A minibinder against prefoldin subunit 6

The target is prefoldin subunit 6 from Basidiomycota, a subunit of a chaperone that delivers unfolded proteins for folding.

Target sequence: MDMASAQKKLATLSNDYQTLQAELQKQVEIRQRLDAQLSENDQVKKEFAKLKPENQVYKLIGPALVKQDQAEAKANVEKRIEFINNEVTRVEDKLKELSKKMEAKRNEIVELQTKAQAQLGPQAGGGQPGPAPTAVST

Starting binder, 65 residues: MKLIERINVWIAETPDGKYVLLLRVTYEDEDGEEKPEYFVFVFSDEEDVEEMIEIAKEAIRRRRR

Folding the sequences together gives this model.
Amino acid sequence: MDMASAQKKLATLSNDYQTLQAELQKQVEIRQRLDAQLSENDQVKKEFAKLKPENQVYKLIGPALVKQDQAEAKANVEKRIEFINNEVTRVEDKLKELSKKMEAKRNEIVELQTKAQAQLGPQAGGGQPGPAPTAVST
Amino acid sequence: MKLIERINVWIAETPDGKYVLLLRVTYEDEDGEEKPEYFVFVFSDEEDVEEMIEIAKEAIRRRRR
């Protein structure tokens, strides 16, 4: 592979890596927003846990205040929290996928850089191959 | 006649683009006892949250009549 071809391939790989990095950052921000949403809805849940039977809960429908059953109000908060937790799981799975793709792309870049360096001639050839990374069992 | 002593506000967003506004309105009745009431509002658009709070306060005031 000549130098112009290697540089073009490196530019493509670097652009792909930047695209993955931007998507990862986007998912991190979504994850942080979900945490805030979970905290906000948990505060509503805690406030509803303080309700006494004589306390009244109302819902606004257009210009009218309509009484809302306490059990229904509590159930709605629980369903919202469950929905948020499901979204957290989906985002965490996406983060794992993106991290794996970024690691693979990074390895491709390093491999190409190593090949490009070797084309300058081995100055330490045959002398000392570095030890293979030794895997620790587990 | 109910006199409003405090209004406490909690706002919670959900991932489907809805907002929940919880108001706790504490009144002092004619005997000087505090009476809390709770109001829950759900809206689904990206409307101005401050405007929604004012609409809710106005609706509560109209109910006192």

Every structure and every verdict on binding below is computed, read from a modelled interface, and none has been measured.

The first design changes four binder residues: Glu13 to Met in the first strand, and Glu37 to Leu, Tyr38 to Arg and Phe41 to Tyr in the third. The template is the starting binder, and the model finds no settled way for it to sit on the target, so none of the old residues can be assigned a contact. The design is predicted to bind worse, and the template stays. The new residues have no dependable contacts either. The mutations remove one acidic group, replace another with an apolar chain and put a positive charge where an aromatic ring was, but nothing in the model shows which of these matters.

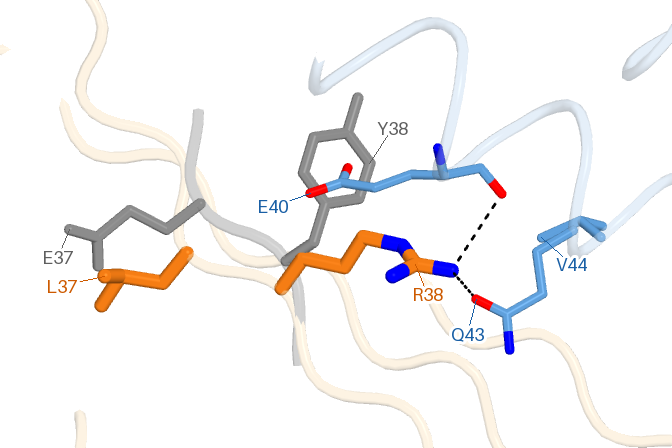
Close-up of Tyr38 to Arg and Glu37 to Leu, with the old side chain gray, the new one orange and the target's Glu40, Gln43 and Val44 blue; the old binder is laid onto the new pose. Each close-up shows one of several predicted models, with close polar atoms joined by dashes; the text goes by what most predictions agree on, which may be fewer bonds.

The second design starts from the same template and carries Arg24 to Tyr in the second strand, Phe39 to Leu in the third, and Ile55 to Val and Ile60 to Val in the helix. Again no old contact can be named. Three of the four mutations trim an apolar side chain, while the other exchanges a positive charge for an aromatic ring. This design also ranks worse than the template and is not carried forward. It too lacks a reliable placement, so the contacts offer no explanation.

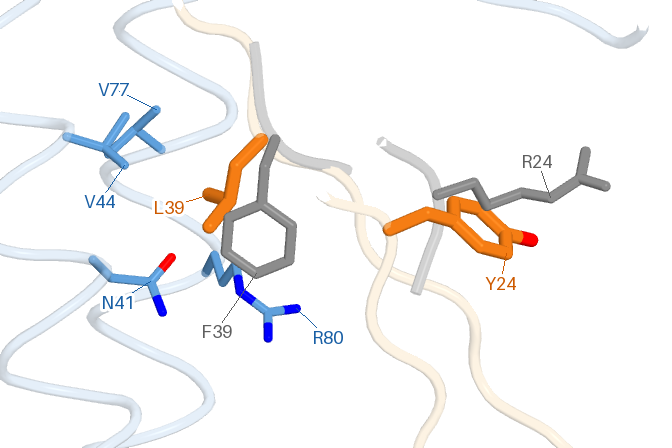
Close-up of Phe39 to Leu and Arg24 to Tyr, with the target's Asn41, Val44, Val77 and Arg80; the old binder is laid onto the new pose.

In the third design, Ile11 to Trp enlarges a side chain in the first strand, and Leu22 to Arg puts a long, charged one in the second. What Ile11 and Leu22 touch in the template is unknown. The prediction is for worse binding, and the template is unchanged. Neither Trp11 nor Arg22 gains a contact that can be trusted, and the two mutations cannot be told apart.

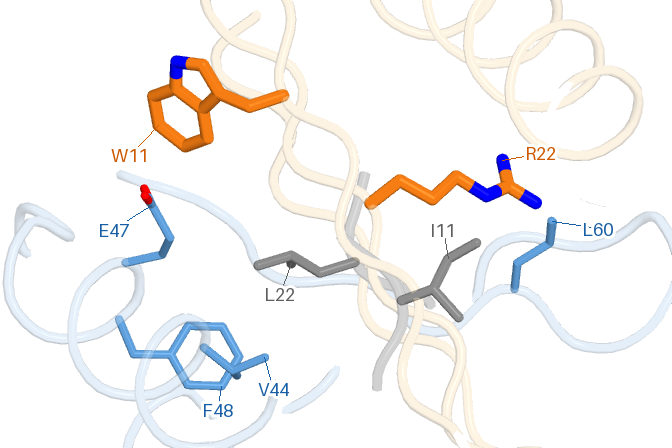
Close-up of Leu22 to Arg and Ile11 to Trp, with the target's Val44, Glu47, Phe48 and Leu60.

The fourth design alters charge near the end of the first strand: Glu13 to Lys reverses it, and Asp16 to Ser, in the loop that follows, removes it. Neither old residue has an assignable contact. The design ranks worse, so the starting binder remains the template. The binder still has no clear position on the target, and the reason for the drop stays open.

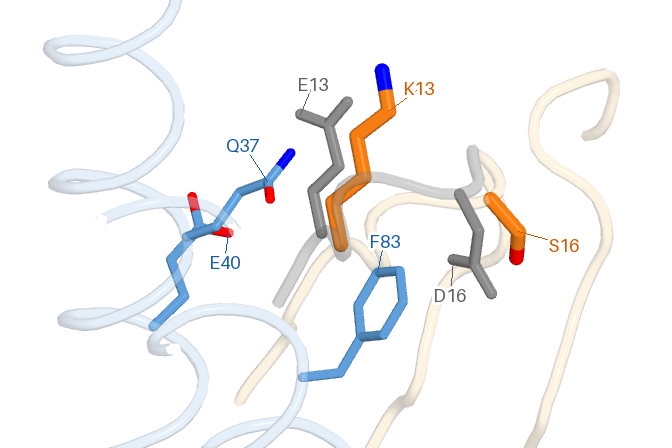
Close-up of Glu13 to Lys and Asp16 to Ser, with the target's Gln37, Glu40 and Phe83.

The fifth design combines Leu22 to Phe in the second strand with Phe39 to Leu in the third, the latter already seen in the second design. One position gains a ring and the other loses one, and the template's contacts at both are unresolved. Binding is predicted to be worse, and both mutations are dropped. No contact of Phe22 or Leu39 is firm enough to account for it.

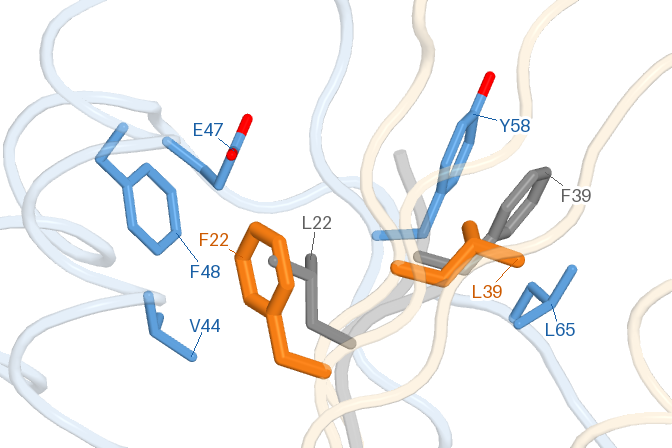
Close-up of Leu22 to Phe and Phe39 to Leu, with the target's Val44, Glu47, Phe48, Tyr58 and Leu65.

The sixth design places Thr14 to Gln in the first strand and Val20 to Phe in the second. Both old residues are short, and neither has a known contact in the template. This design ranks far better, and it becomes the new template with both mutations kept. The model now settles on a pose in which Gln14 lies against the target's Arg80 and Phe20 covers Val44 and Arg80. A likely reason is size, since both new side chains reach further than the old ones, though the two are not tested separately.

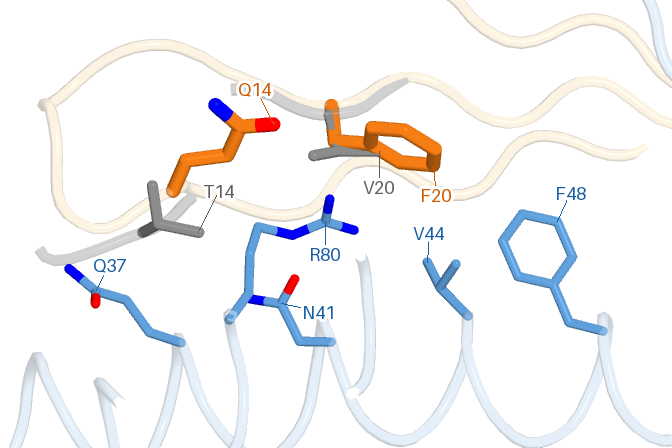
Close-up of Val20 to Phe and Thr14 to Gln, with the target's Gln37, Asn41, Val44, Phe48 and Arg80.

The seventh design builds on that template with Ile11 to Leu in the first strand, Glu37 to Asp in the third and Ala59 to Phe in the helix. The old residues make only marginal contacts: Ile11 with Glu40, Glu37 with Gln56 and Tyr58, and Ala59 with Leu65. The design is predicted to bind better, and all three mutations enter the template. Leu11 still only grazes Glu40, but Asp37 now sits against Tyr58, and Phe59 rests on Tyr58 and Leu65. Elsewhere, Leu22 gains contact with Val44, while Glu13 loses a backbone hydrogen bond to Asn41 and Arg63 no longer packs against Tyr58. The larger apolar surface of Phe59 probably helps, although its share cannot be separated.

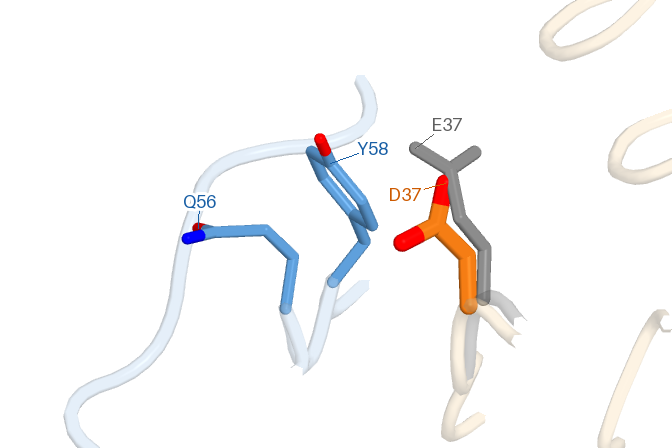
Close-up of Glu37 to Asp, with the target's Gln56 and Tyr58.

The eighth design makes Leu11 to Phe in the first strand, Arg24 to Ser in the second and Phe59 to Leu in the helix. In the template Leu11 grazes Glu40, Arg24 forms a salt bridge with Glu47, and Phe59 packs on Tyr58 and Leu65. The result ranks far worse, and the template stands. The pose is no longer dependable, so the new residues have no contacts to report. One plausible factor is Ser24, which has no charge with which to answer Glu47.

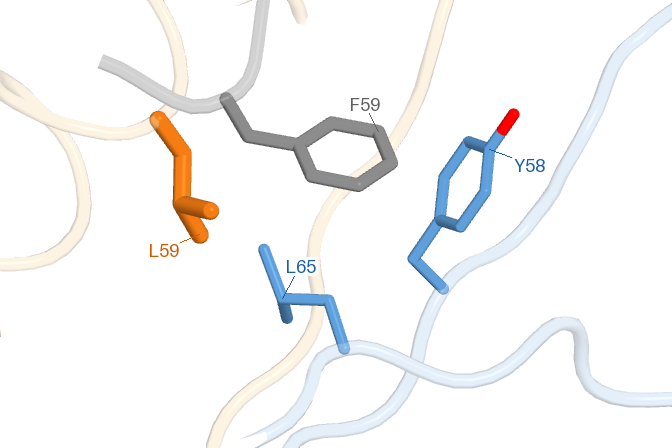
Close-up of Phe59 to Leu, with the target's Tyr58 and Leu65; the variant is laid onto the earlier design's pose.

The ninth design contains Leu22 to Val, Tyr38 to Asp and Arg63 to Trp. Leu22, in the second strand, packs on Val44, Glu47 and Phe48. Tyr38, in the third, lies against Leu51, Asn55 and Val57 while its backbone hydrogen-bonds with the backbones of Gln56 and Tyr58. Arg63, in the helix, hydrogen-bonds to Tyr58. Predicted binding is far worse, and none of the three is kept. The settled pose is lost. Asp38 may contribute, being small and charged where a large ring met apolar Leu51 and Val57.

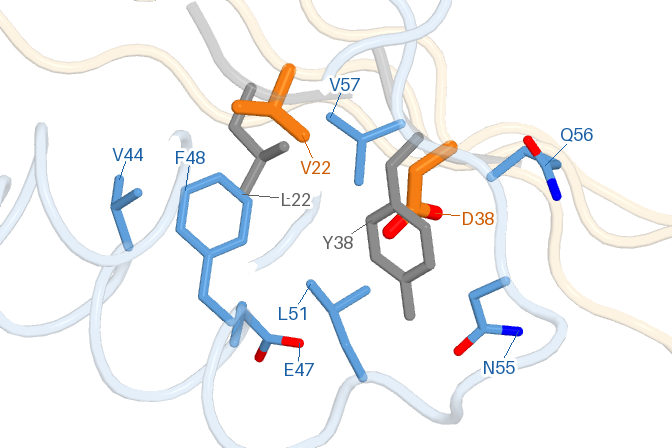
Close-up of Tyr38 to Asp and Leu22 to Val, with the target's Val44, Glu47, Phe48, Leu51, Asn55, Gln56 and Val57; the variant is laid onto the earlier design's pose.

The tenth design has two mutations, Trp10 to Lys in the first strand and Arg61 to Glu in the helix. Trp10 packs on Glu47, whereas Arg61 has no steady contact with the target. The design ranks far worse, leaving the template as it was. Yet Lys10 still lies against Glu47, and Glu61 touches nothing steadily. Leu22 loses Val44 and Val40 loses Lys59, while Gln14 gains a hydrogen bond to Asn41, Pro36 a backbone hydrogen bond to Asn55, and Met52 contact with Leu60. This mixed picture does not explain so large a drop.

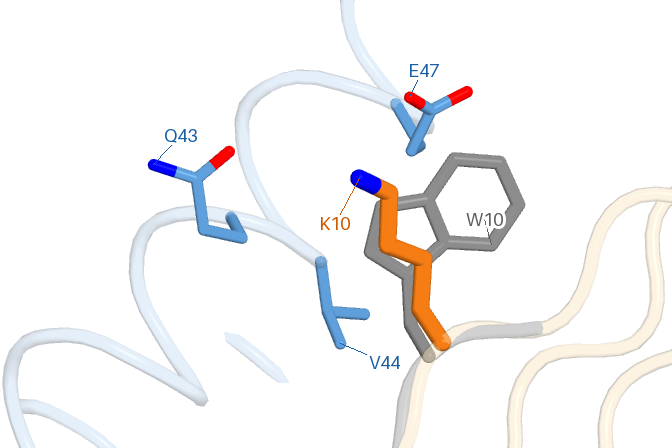
Close-up of Trp10 to Lys, with the target's Gln43, Val44 and Glu47.

The eleventh design tests Ala12 to Leu in the first strand together with Leu22 to Ile in the second. Ala12 sits closely against Glu40 and Asn41, and Leu22 against Val44, Glu47 and Phe48. Binding is predicted to be far worse, and the template is retained. No reliable pose remains. Leu12 may simply be too large for the space that Ala fills beside Glu40 and Asn41.

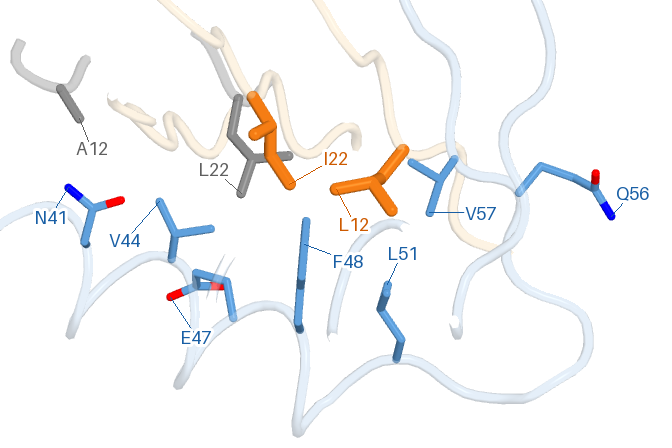
Close-up of Leu22 to Ile and Ala12 to Leu, with the target's Asn41, Val44, Glu47, Phe48, Leu51, Gln56 and Val57.

The twelfth design changes the helix alone, with Ile55 to Val and Arg63 to Leu. Ile55 packs on Leu65, and Arg63 hydrogen-bonds to Tyr58. It ranks far worse than the template and is set aside. Neither Val55 nor Leu63 keeps a steady contact, and Gln14 leaves Arg80, though it gains a hydrogen bond to Asn41 and Pro36 gains a backbone one to Asn55. Part of the loss probably arises because the side chain of Leu cannot hydrogen-bond to Tyr58 as Arg63 does.

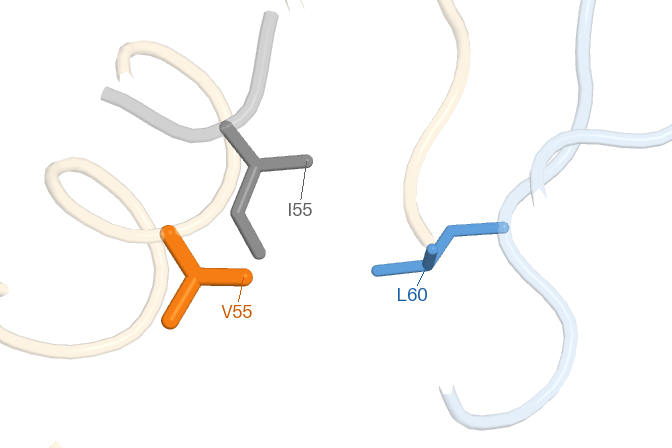
Close-up of Ile55 to Val, with the target's Leu60; the old binder is laid onto the new pose.

The thirteenth design replaces two rings with smaller apolar chains: Phe20 to Leu in the second strand and Phe41 to Ile in the third. Phe20 covers Val44 and Arg80, and Phe41 covers Leu60 and Leu65. The design is predicted to bind worse, and both rings stay in the template. Leu20 keeps Val44 but loses Arg80, and Ile41 keeps Leu60 but loses Leu65. Val40 exchanges Lys59 for Phe48, and Gln14 gains a hydrogen bond to Asn41. The smaller side chains probably cover less of the target.

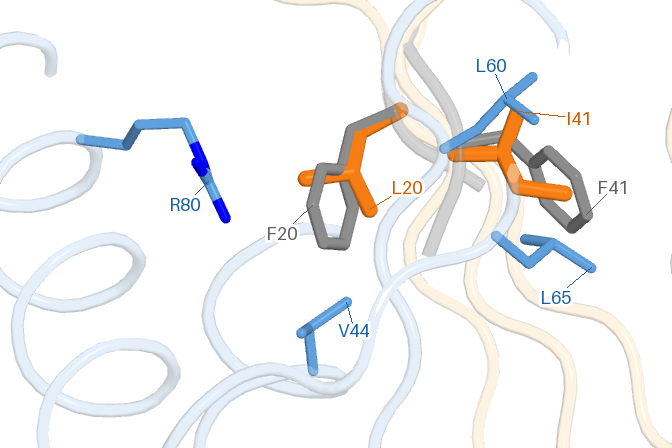
Close-up of Phe20 to Leu and Phe41 to Ile, with the target's Val44, Leu60, Leu65 and Arg80.

The fourteenth design puts Ala12 to Lys and Gln14 to Glu in the first strand. Ala12 packs on Glu40 and Asn41, and Gln14 on Arg80. It ranks far worse, and the template does not change. The binder again has no trustworthy placement. Opposite charges might have been expected to favor Glu14 beside Arg80, so the bulk of Lys12 is the likelier problem, though the pair is not separated.

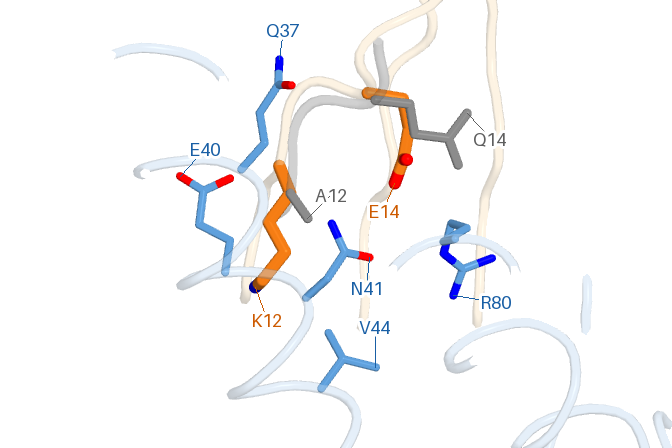
Close-up of Ala12 to Lys and Gln14 to Glu, with the target's Gln37, Glu40, Asn41, Val44 and Arg80.

The fifteenth design carries Glu13 to Gly, Phe20 to His, Phe41 to Asn and Arg63 to Met, one in each strand and one in the helix. Glu13 packs on Gln37 and makes a backbone hydrogen bond to Glu40; Phe20 covers Val44 and Arg80, Phe41 covers Leu60 and Leu65, and Arg63 hydrogen-bonds to Tyr58. Predicted binding is worse, and all four are discarded. The binder shifts on the target. Gly13 has backbone hydrogen bonds to Glu40 and Asn41, His20 packs on Phe48 and hydrogen-bonds to Arg80, and Met63 packs on Tyr58. Asn41 of the binder hydrogen-bonds to Gln68 but no longer covers Leu60 and Leu65, and Tyr38 leaves Leu51 and Asn55. A polar side chain facing two leucines is one likely cost.

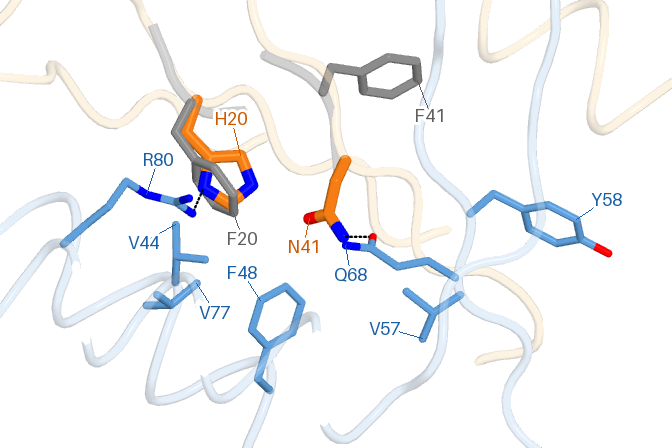
Close-up of Phe41 to Asn and Phe20 to His, with the target's Val44, Phe48, Val57, Tyr58, Gln68, Val77 and Arg80; the old binder is laid onto the new pose.

The sixteenth design combines Ala12 to Ile and Gln14 to Thr in the first strand, Leu22 to Ile in the second and Asp37 to Glu in the third. The old residues touch Glu40 and Asn41 (Ala12), Arg80 (Gln14), Val44, Glu47 and Phe48 (Leu22), and Tyr58 (Asp37). The outcome is a far worse rank, and the template holds. No contact survives with confidence. Ile12, like the other large residues tried there, may crowd Glu40 and Asn41, but three other mutations accompany it.

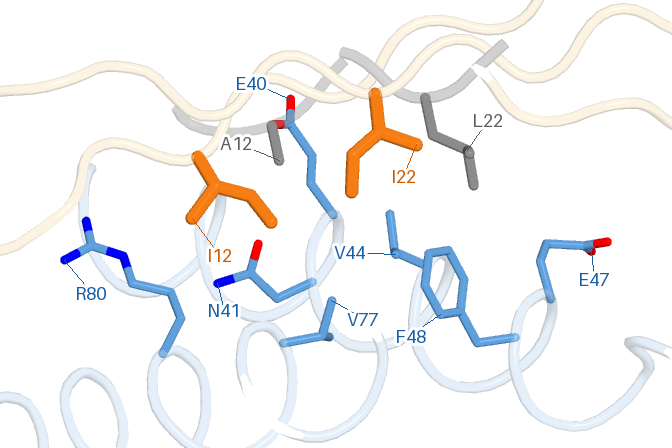
Close-up of Leu22 to Ile and Ala12 to Ile, with the target's Glu40, Asn41, Val44, Glu47, Phe48, Val77 and Arg80.

The seventeenth design brings Glu13 to Gln, Pro15 to Arg, Phe20 to Tyr and Arg63 to Tyr. Pro15, in the loop after the first strand, packs on Gln37, Phe83 and Ile84; Glu13, Phe20 and Arg63 have the contacts described above. This design is predicted to bind far worse, and the template is kept. Its pose is not settled. Arg15 may be a poor match, because it brings a charge to apolar Phe83 and Ile84.

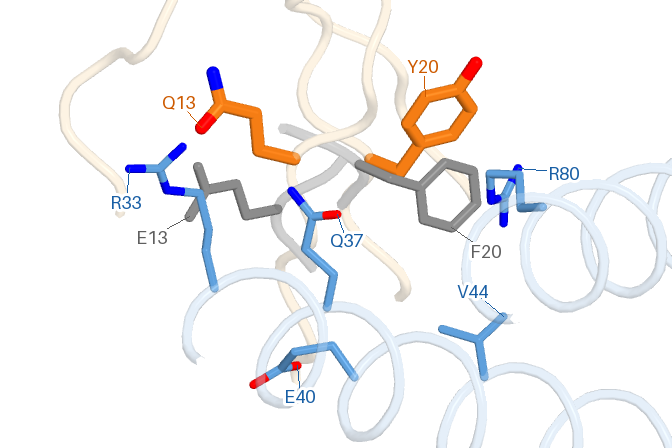
Close-up of Glu13 to Gln and Phe20 to Tyr, with the target's Arg33, Gln37, Glu40, Val44 and Arg80.

The eighteenth design has Val9 to Pro and Trp10 to Lys in the first strand, and Pro36 to Ile and Val42 to Asp in the third. Trp10 packs on Glu47 and Pro36 only brushes Asn55, while Val9 and Val42 have no steady contact. The design ranks better, and its four mutations join the template. Lys10 still packs on Glu47, Ile36 makes a backbone hydrogen bond to Asn55, and Asp42 forms a salt bridge with Arg80; Pro9 touches nothing steadily. Glu13 gains a backbone hydrogen bond to Asn41, Gln14 a hydrogen bond to Asn41, and Asp37 one to the backbone of Gln56, while Arg24 loses its salt bridge with Glu47. The opposite charges of Asp42 and Arg80 offer a likely reason, though not an isolated one.

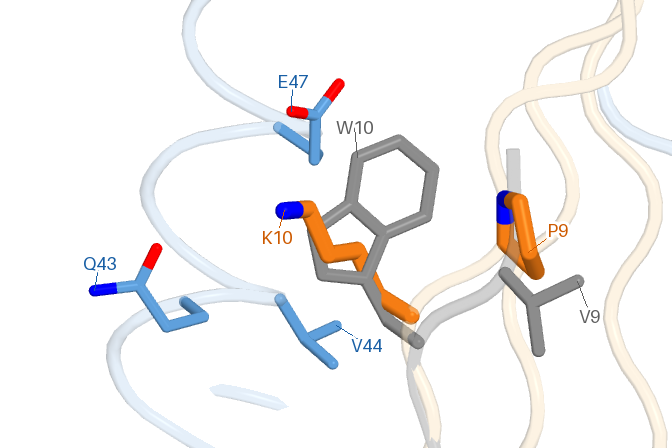
Close-up of Trp10 to Lys and Val9 to Pro, with the target's Gln43, Val44 and Glu47.

This eighteenth design is the overall best, and it is predicted to bind far better than the starting binder.

Best binder: MKLIERINPKLAEQPDGKYFLLLRVTYEDEDGEEKIDYFVFDFSDEEDVEEMIEIAKEFIRRRRR

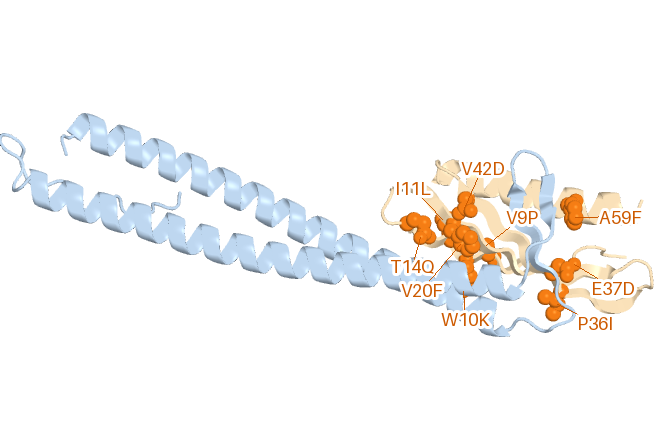
The whole final complex, with the target pale blue, the binder pale orange and the side chains that differ from the start shown as orange spheres.

Taken together, the predictions favor a binder that offers this target apolar and aromatic side chains, with a few charges placed opposite its own. Leu22 fills the patch formed by Val44, Glu47 and Phe48, and every replacement tried there appears in a design that ranks worse. Phe20 beside it covers Val44 and Arg80; Leu, His and Tyr all accompany losses. In the third strand, Tyr38 and Val40 pair through their backbones with the target's strand from Gln56 to Leu60, and the ring of Tyr38 reaches Phe48, Leu51, Asn55 and Val57. Phe39, Phe41, Ile55 and Phe59 cover the apolar surface around Tyr58, Leu60 and Leu65, where large apolar side chains are favored over smaller or polar ones.

Position 12 calls for a small residue: Leu, Lys and Ile each accompany a far worse prediction beside Glu40 and Asn41. Pro15 suits Leu34, Phe83 and Ile84, and Arg there is best avoided, on the evidence of one mixed design. Asp42 answers Arg80, Asp37 hydrogen-bonds to the backbone of Gln56, and Arg63 hydrogen-bonds to Tyr58. Lys10 can sit against Glu47, but it appears in both a far worse design and the best one, so its own effect is unclear. The salt bridge from Arg24 to Glu47 is absent from the best design and seems dispensable. Because every design combines mutations, these preferences belong to positions seen in company, and single mutations would be needed to confirm them.